User: The target is leucyl-tRNA synthetase from Bifidobacterium.

Target sequence: MSQPSRLACQLVDLRDESSCVRCGKYLLGRPASRHHRKRRSQASRSEVHSPSNLIDLCGTGTTGCHGWVHAHPEEAREYGWLLRSTDSPERTPMLHALYEWVLLDDQGHVEIIEANERKALI

Starting minibinder: MSAVEEIKEAIKELPPELRELLKKLRKEVLEEIKKAGGKSAIRSPGYLAAKRRFLRAYGEYSEAKAPVMVEFFRLLRTDPDPEKLIEEIFSQ

Predicted structure:
């Protein structure tokens, strides 16, 4: 399985301030993952390891917010932490603990989205 | 339950350390609103530092409810009257 480039990992960690995008915890010194929003098996070669498809989450496997996202796929999709195969990472909003609702680009930037009361909490 | 009601419930249950961090955050938000003459993106370095301190501690306390606090921060930035929002949330 291919891995994200060192540059992509650095862009993601800088963008997310080495913090979990779901709960806001600082991740240095604890188990953490760079989570693929769209699954590797479903993503195109150009998007699979793009910064817009990668987000920092605490935990690994079944632990922390990484474990939560995989255990609650419907809710995770509502927040943009998990994507359907037909979703574009760059065009699918995501709830980010540090910035709230954002779009992510392939250069490690966030665009804060101001348009919503649409998000009901679960 | 509405987002505001969920935020109020979460705040009621905060342990003392988080409550102190939230007081510091509230102070930074009110100062920024005052300087800006109203609403708008709350983005000062002081606010951002206080927000990160609170969220990092809150995430240790409750991963499950952390998105409720993230919604609070979204409302602070997007509400047309953030001072009144703060008043409502901290009432009681």
């Amino acid at each position: 399985m291919s891995q994200p480039s060192r540059l992509a990992c650095q862009l993601v960690d800088l963008r997310d301030e080495s913090s979990c995008v779901r709960c806001g915890k600082y991740l240095l010194g604890r188990p953490a993952s760079r989570h693929h929003r769209k699954r590797r098996s479903q993503a195109s070669r150009s998007e699979v390891h793009s910064p817009s498809n990668l987000i920092d989450l605490c935990g690994t496997g079944t632990t922390g917010c990484h474990g939560w996202v995989h255990a609650h796929p419907e809710e995770a999709r509502e927040y943009g932490w998990l994507l359907r195969s037909t979703d574009s990472p760059e065009r699918t909003p995501m709830l980010h603990a540090l910035y709230e609702w954002v779009l992510l680009d392939d250069q490690g930037h966030v665009e804060i989205i101001e348009a919503n009361e649409r998000k009901a909490l679960i | 339950m509405s987002a505001v009601e969920e935020i109020k419930e979460a705040i009621k249950e905060l342990p003392p350390e988080l409550r102190e961090l939230l007081k510091k955050l509230r102070k930074e938000v009110l100062e920024e609103i005052k300087k800006a003459g109203g609403k708008s993106a709350i983005r000062s370095p002081g606010y951002l530092a206080a927000k990160r301190r609170f969220l990092r501690a809150y995430g240790e306390y409750s991963e499950a409810k952390a998105p409720v606090m993230v919604e609070f921060f979204r409302l602070l930035r997007t509400d047309p009257d953030p001072e009144k929002l703060i008043e409502e949330i901290f009432s009681q």

Reply: All structures and binding effects here are computed estimates that await experimental confirmation.

User: Binder Glu63 lies against target Cys23, Lys25, Gly64 and Cys65, with a salt bridge to Lys25 and a backbone hydrogen bond to Arg22. Which way does affinity move with E63S?

Reply: Sharply downward, by prediction. The binder sits differently, with the Ser63 backbone hydrogen bonding to target Gln10. Serine probably lacks the reach and charge to hold the original arrangement.

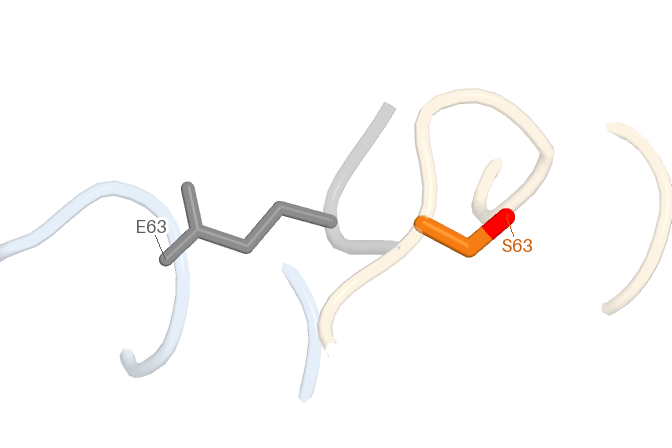
E63S, with the old side chain gray and the new orange; target residues, blue in these close-ups, are too distant to appear here. The close-ups each come from a single predicted structure, whose polar contacts are dashed; the text counts only contacts that most of the models share.

User: Binder Ala57, in helix 3, has no consistent target contact. Does A57S give better affinity than the best design so far?

Reply: No, far poorer predicted affinity, and no reliable placement on the target. The contacts don't explain this, though serine generally suits helices less than alanine.

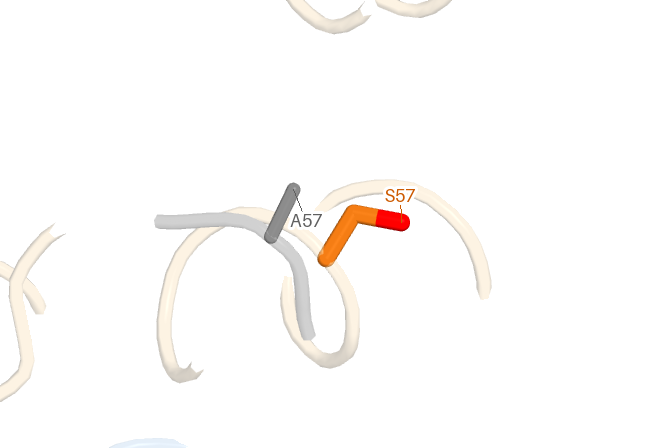
A57S, with no target residue near enough to show.

User: Binder Val70, in helix 4, rests on target Leu95, Ala97 and Glu100. I'm worried V70A might wreck binding. Should I be?

Reply: Yes, binding is predicted to worsen greatly, and the docking becomes uncertain. Alanine is probably too small to fill this partly nonpolar patch.

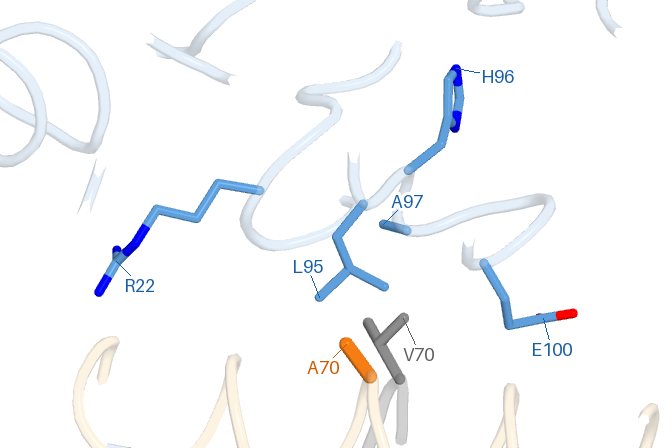
V70A beside target Arg22, Leu95, His96, Ala97 and Glu100.

User: Binder Glu6 grazes target Ile122, while binder Arg56 hydrogen bonds to target Ser19 and leans on Tyr26. Would E6S with R56V be worth keeping?

Reply: No, predicted binding declines steeply, with no convincing complex. Valine cannot replace arginine's long polar reach, a plausible cause, though the two changes aren't separated.

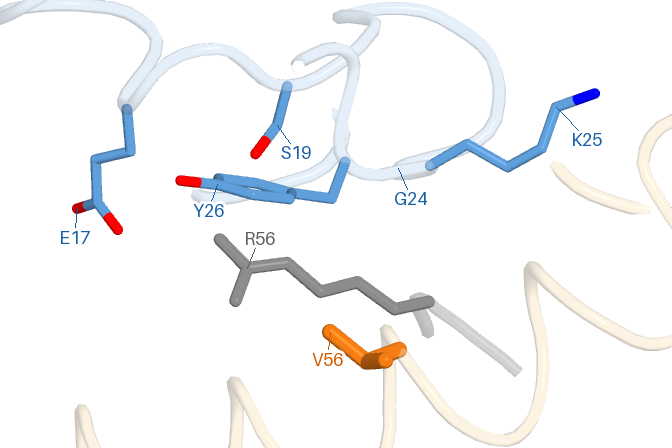
R56V near target Glu17, Ser19 and Tyr26.

User: Binder Arg52 forms a salt bridge with target Glu17, and binder Phe73 lies against target Glu100. Where does affinity go with R52T and F73L?

Reply: Far downward in the model. The binder relocates, putting Thr52 against target His109 and Leu73 faintly against target Leu14 and Glu17. Losing the salt bridge may release helix 3, but either change could be responsible.

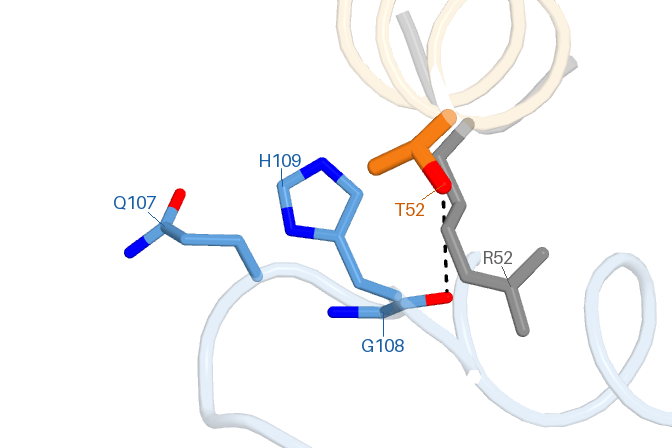
R52T with target Gln107, Gly108 and His109.

User: Binder Lys51 and Arg77 both form salt bridges with target Glu100. Lys51 also rests on target Leu98 and hydrogen bonds to its backbone. Do K51R and R77K improve affinity?

Reply: No, computed affinity is much poorer, and no dependable binding mode emerges. Both charges are preserved, so side-chain length and shape seem to matter around Glu100.

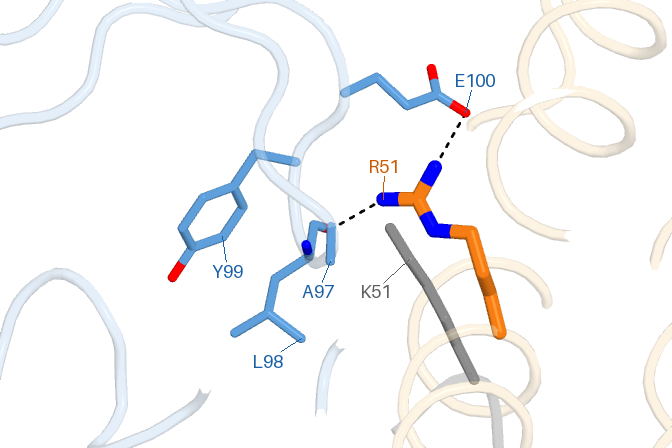
K51R beside target Ala97, Leu98, Tyr99 and Glu100.

User: Binder Glu83 and Ile86, in helix 5, make no lasting target contact. Should I worry about E83K with I86L?

Reply: Yes, binding is expected to be far worse, and the binder's position is unresolved. No lost contact accounts for it; an effect on overall charge or internal packing is only a guess.

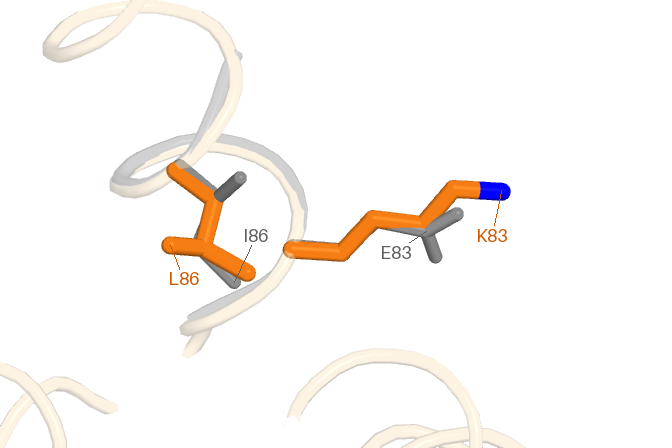
E83K and I86L, with no target residue close enough to draw.

User: Binder Gly59 brushes target Cys23 and Lys25, and binder Ala66 sits against that same cysteine. Would G59A with A66L be worth adopting?

Reply: No, modelled binding falls heavily, without a trustworthy docking. Both changes add bulk where the binder approaches Cys23, so crowding is plausible.

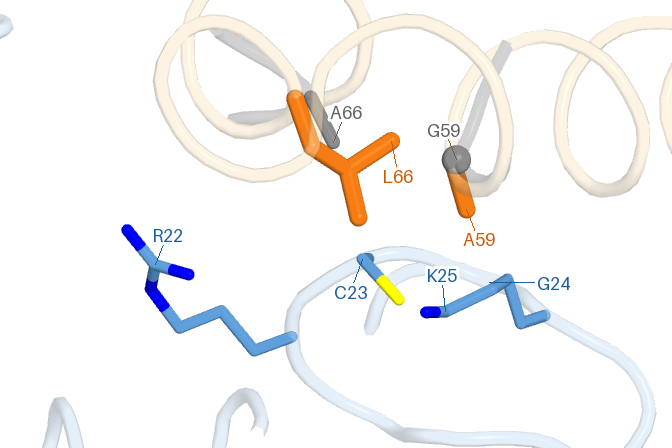
A66L and G59A by target Arg22, Cys23, Gly24 and Lys25.

User: Which way does affinity move with K51F and R77L, replacing the binder's two positive partners for target Glu100?

Reply: Steeply downward, as computed, with no clear placement. Neither new side chain can form a salt bridge, which probably leaves the acidic Glu100 poorly compensated.

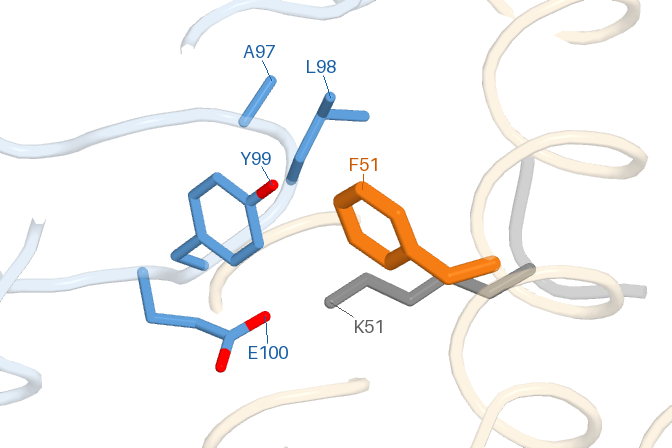
K51F near target Ala97, Leu98, Tyr99 and Glu100.

User: Binder Lys51 pairs with target Glu100, and binder Glu63 with target Lys25. Do K51R and E63D beat the best design so far?

Reply: No, predicted affinity is far poorer and the complex is uncertain. Again the charges survive, suggesting that geometry matters at one or both positions.

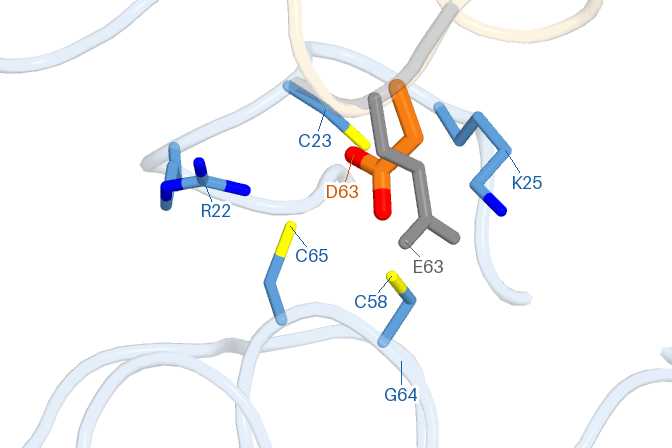
E63D among target Arg22, Cys23, Lys25, Cys58, Gly64 and Cys65.

User: Binder Ser40 is in a loop with no regular target contact, while binder Lys51 engages target Leu98 and Glu100. Should I fear for binding with S40R and K51R?

Reply: Yes, it is predicted to worsen. Arg40 finds no steady partner. Arg51 keeps the hydrogen bond and salt bridge but loses the packing against Leu98, so lysine may fit more snugly, although K51R is never tested alone.

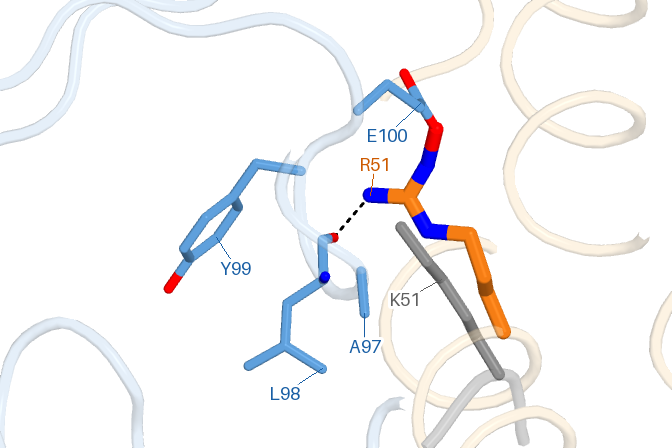
K51R with target Ala97, Leu98, Tyr99 and Glu100.

User: Binder Ala66 contacts target Cys23, and binder Glu71 has no stable target partner. Would A66G with E71D be worth keeping?

Reply: No, expected binding drops greatly, and the binder cannot be placed reliably. Glycine removes the methyl group that meets Cys23, and both replacements may destabilize helix 4.

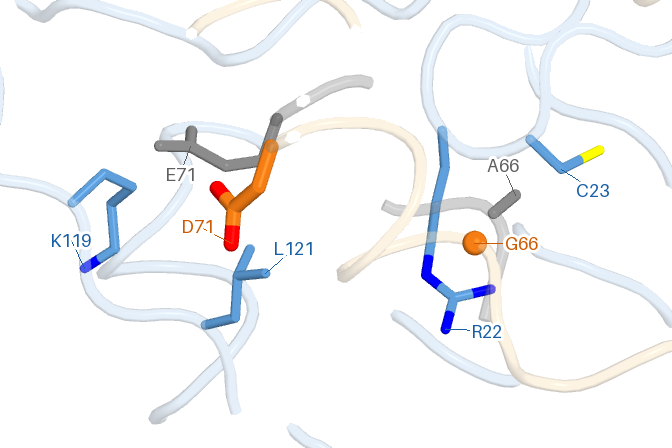
A66G and E71D with target Arg22, Cys23, Lys119 and Leu121.

User: Binder Leu55, in helix 3, lightly touches target Cys23, Gly24 and Ala97. Which direction does affinity take with L55M?

Reply: Strongly upward, by prediction, so L55M is carried forward. Met55 keeps those light contacts and also brushes target Lys25 and Leu98, while binder Arg52 gains packing against target Glu17. The longer, flexible chain may settle better between the two target segments, though the contact gains are modest for so large an effect.

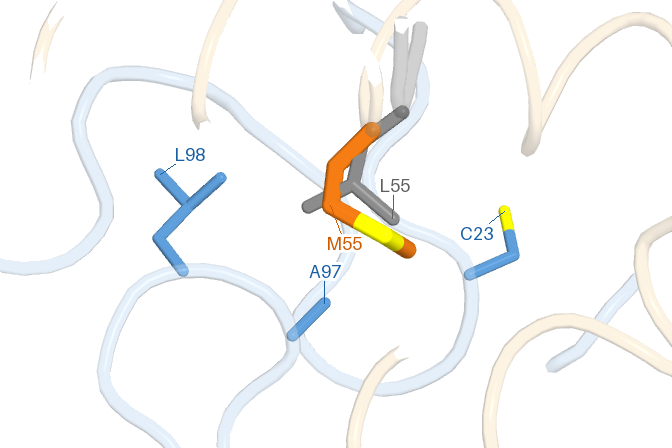
L55M beside target Cys23, Ala97 and Leu98.

User: In this Met55 design, binder Arg77 has its salt bridge to target Glu100. Does R77W give better affinity?

Reply: No, much poorer predicted affinity, with no credible docking. This change stands alone, and the likely cost is trading a charge partner for a bulky neutral ring.

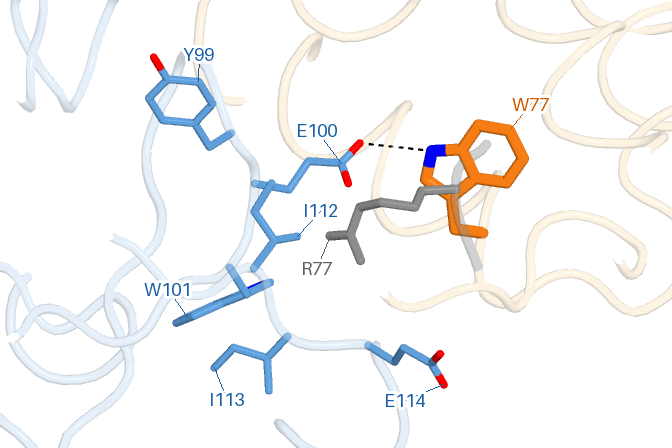
R77W near target Tyr99, Glu100, Trp101, Ile112 and Glu114.

User: Binder Val4 has no persistent target contact, and binder Phe73 leans on target Glu100. I'm worried about V4E with F73R. Should I be?

Reply: Yes, computed binding is far worse. Glu4 finds no steady partner, and Arg73 only skims target Arg22 and Ala97. The binder shifts, gaining packing on target Leu98 and Arg22 but losing its Lys51 hydrogen bond and some packing by its Val70 and Arg74. Disturbing those contacts around Glu100 probably outweighs the gains.

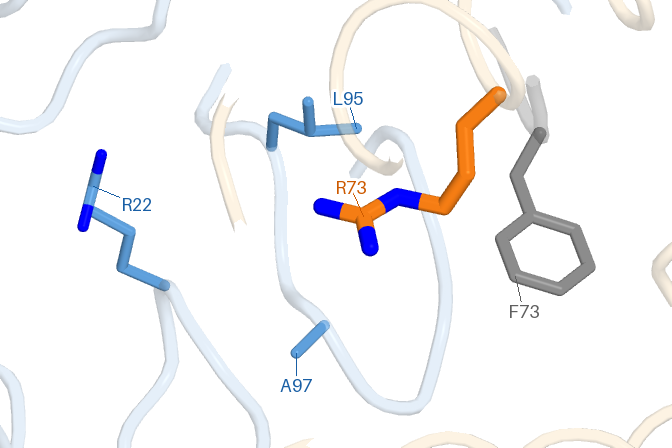
F73R with target Arg22, Leu95 and Ala97.

User: Binder Glu60 rests on target Lys25 and forms a salt bridge with Arg30. Binder Glu63 pairs with that lysine and covers the target's Cys23 patch. Would E60R with E63L be worth keeping?

Reply: Not especially; predicted binding barely changes, and the pair is not kept. The binder docks differently, with Arg60 lacking a steady contact and the Leu63 backbone hydrogen bonding to target Gln10. That alternative arrangement may offset the lost salt bridges, so it doesn't show that the original one can spare them.

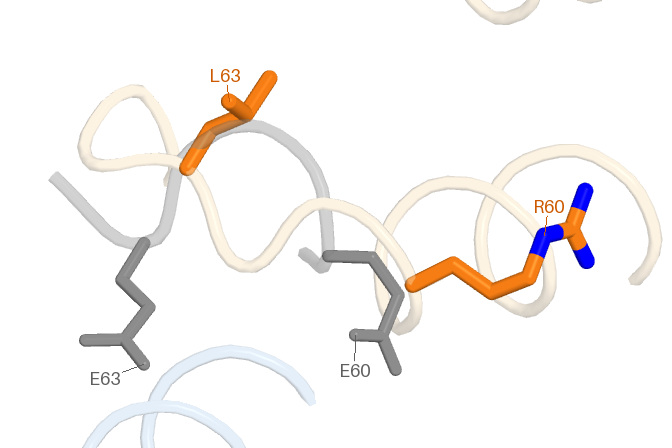
E63L and E60R, with no target residue within drawing distance.

User: How does affinity move with E63D alone, shortening the binder glutamate that meets target Arg22, Cys23, Lys25, Gly64 and Cys65?

Reply: Far downward in the prediction. Asp63 retains the backbone hydrogen bond and both cysteine contacts but loses Lys25 and Gly64. The binder shifts, and its Arg52 stops packing against target Glu17. Aspartate seems one carbon too short for the salt bridge.

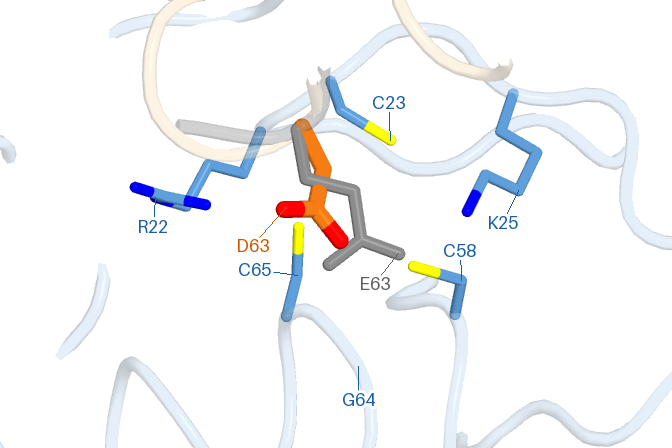
E63D beside target Arg22, Cys23, Lys25, Cys58, Gly64 and Cys65.

User: Binder Ala64 just reaches target Arg22, and binder Val70 sits on target Leu95, Ala97 and Glu100. Do A64D and V70T give better affinity than the best design so far?

Reply: Yes, better predicted affinity, and both join L55M. Asp64 forms a salt bridge with Arg22, while Thr70, shaped much like valine, keeps all three contacts. Binder Ile42 gains packing on target Tyr99, Glu100 and Ile112, although binder Arg52 and Phe73 lose theirs on target Glu17 and Glu100, respectively. The new salt bridge is a plausible contributor, but neither change is isolated.

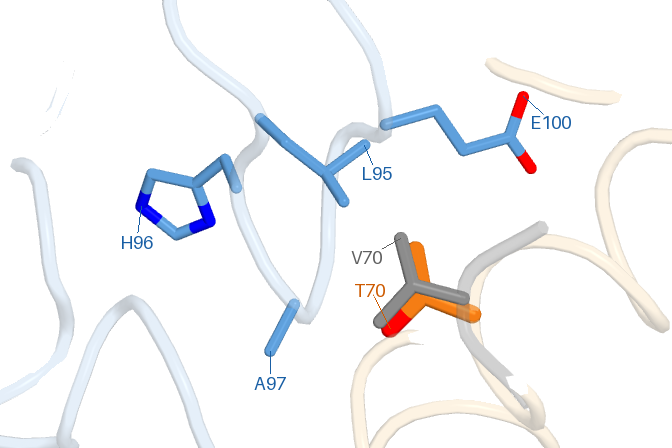
V70T against target Leu95, His96, Ala97 and Glu100.

User: Binder Arg56 now hydrogen bonds to target Ser19 and the Glu17 backbone and lies on Tyr26, while binder Arg74 rests on target Glu100. Should R56M with R74N worry me?

Reply: Yes, binding is predicted to worsen greatly. Met56 merely grazes target Ser19, Gly24, Lys25 and Leu98, and Asn74 scarcely reaches target Glu100 and Trp101. The binder shifts, losing packing by its Ile42 and Leu48. Methionine's inability to replace those hydrogen bonds and asparagine's shorter reach may both contribute.

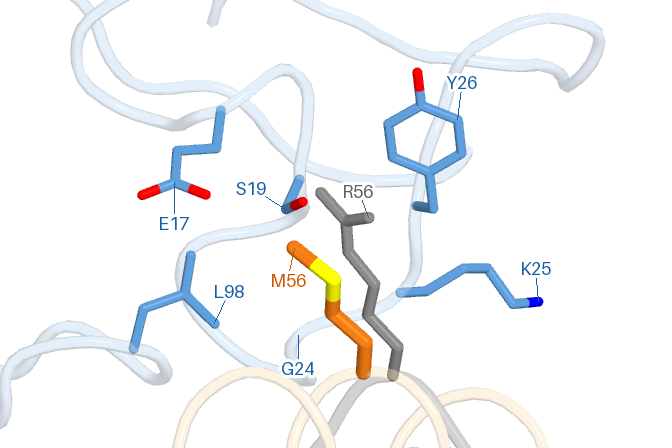
R56M near target Glu17, Ser19, Gly24, Lys25, Tyr26 and Leu98.

User: Which design is best overall?

Reply: The one carrying L55M, A64D and V70T. It is predicted to bind far better than the start, with a confidently modelled interface.

Its sequence: MSAVEEIKEAIKELPPELRELLKKLRKEVLEEIKKAGGKSAIRSPGYLAAKRRFMRAYGEYSEDKAPVMTEFFRLLRTDPDPEKLIEEIFSQ

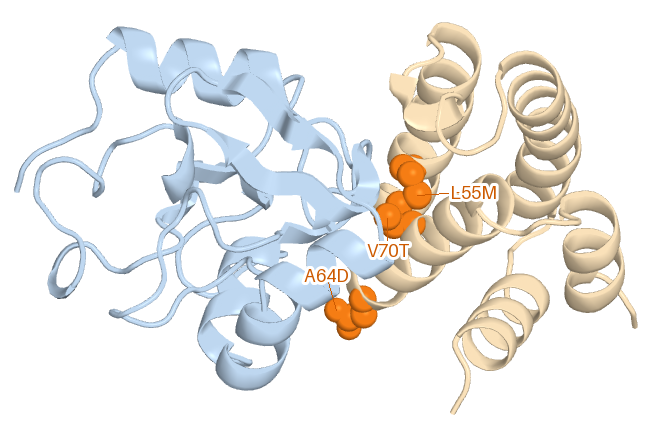
The whole final complex, with the target pale blue, the binder pale orange and the side chains changed by L55M, A64D and V70T as orange spheres.

User: What does this target want from a binder?

Reply: The predictions favor charged side chains of suitable length along helices 3 and 4. Binder Lys51 and Arg77 pair with target Glu100, with Arg77 also reaching target Glu114. Binder Arg52 pairs with target Glu17, and binder Arg56 supplies hydrogen bonds nearby. The binder's acidic Glu60, Glu63 and Asp64 meet target Arg30, Lys25 and Arg22, respectively.

Between those charges, they favor a close fit: flexible methionine at binder position 55, small alanine at 66, and branched valine or threonine at 70. Binder Ile42 and Leu48 add nonpolar packing around target Tyr99.

They argue against shortening binder Glu63, shrinking position 70 to alanine or putting tryptophan at 77. Designs replacing binder Lys51, Arg52, Arg56, Ala66, Phe73 or Arg74 also fare poorly, though always with a second change. Even changes without steady target contacts, such as A57S, can be costly, and keeping a charge does not preserve predicted binding if the side chain no longer reaches its partner.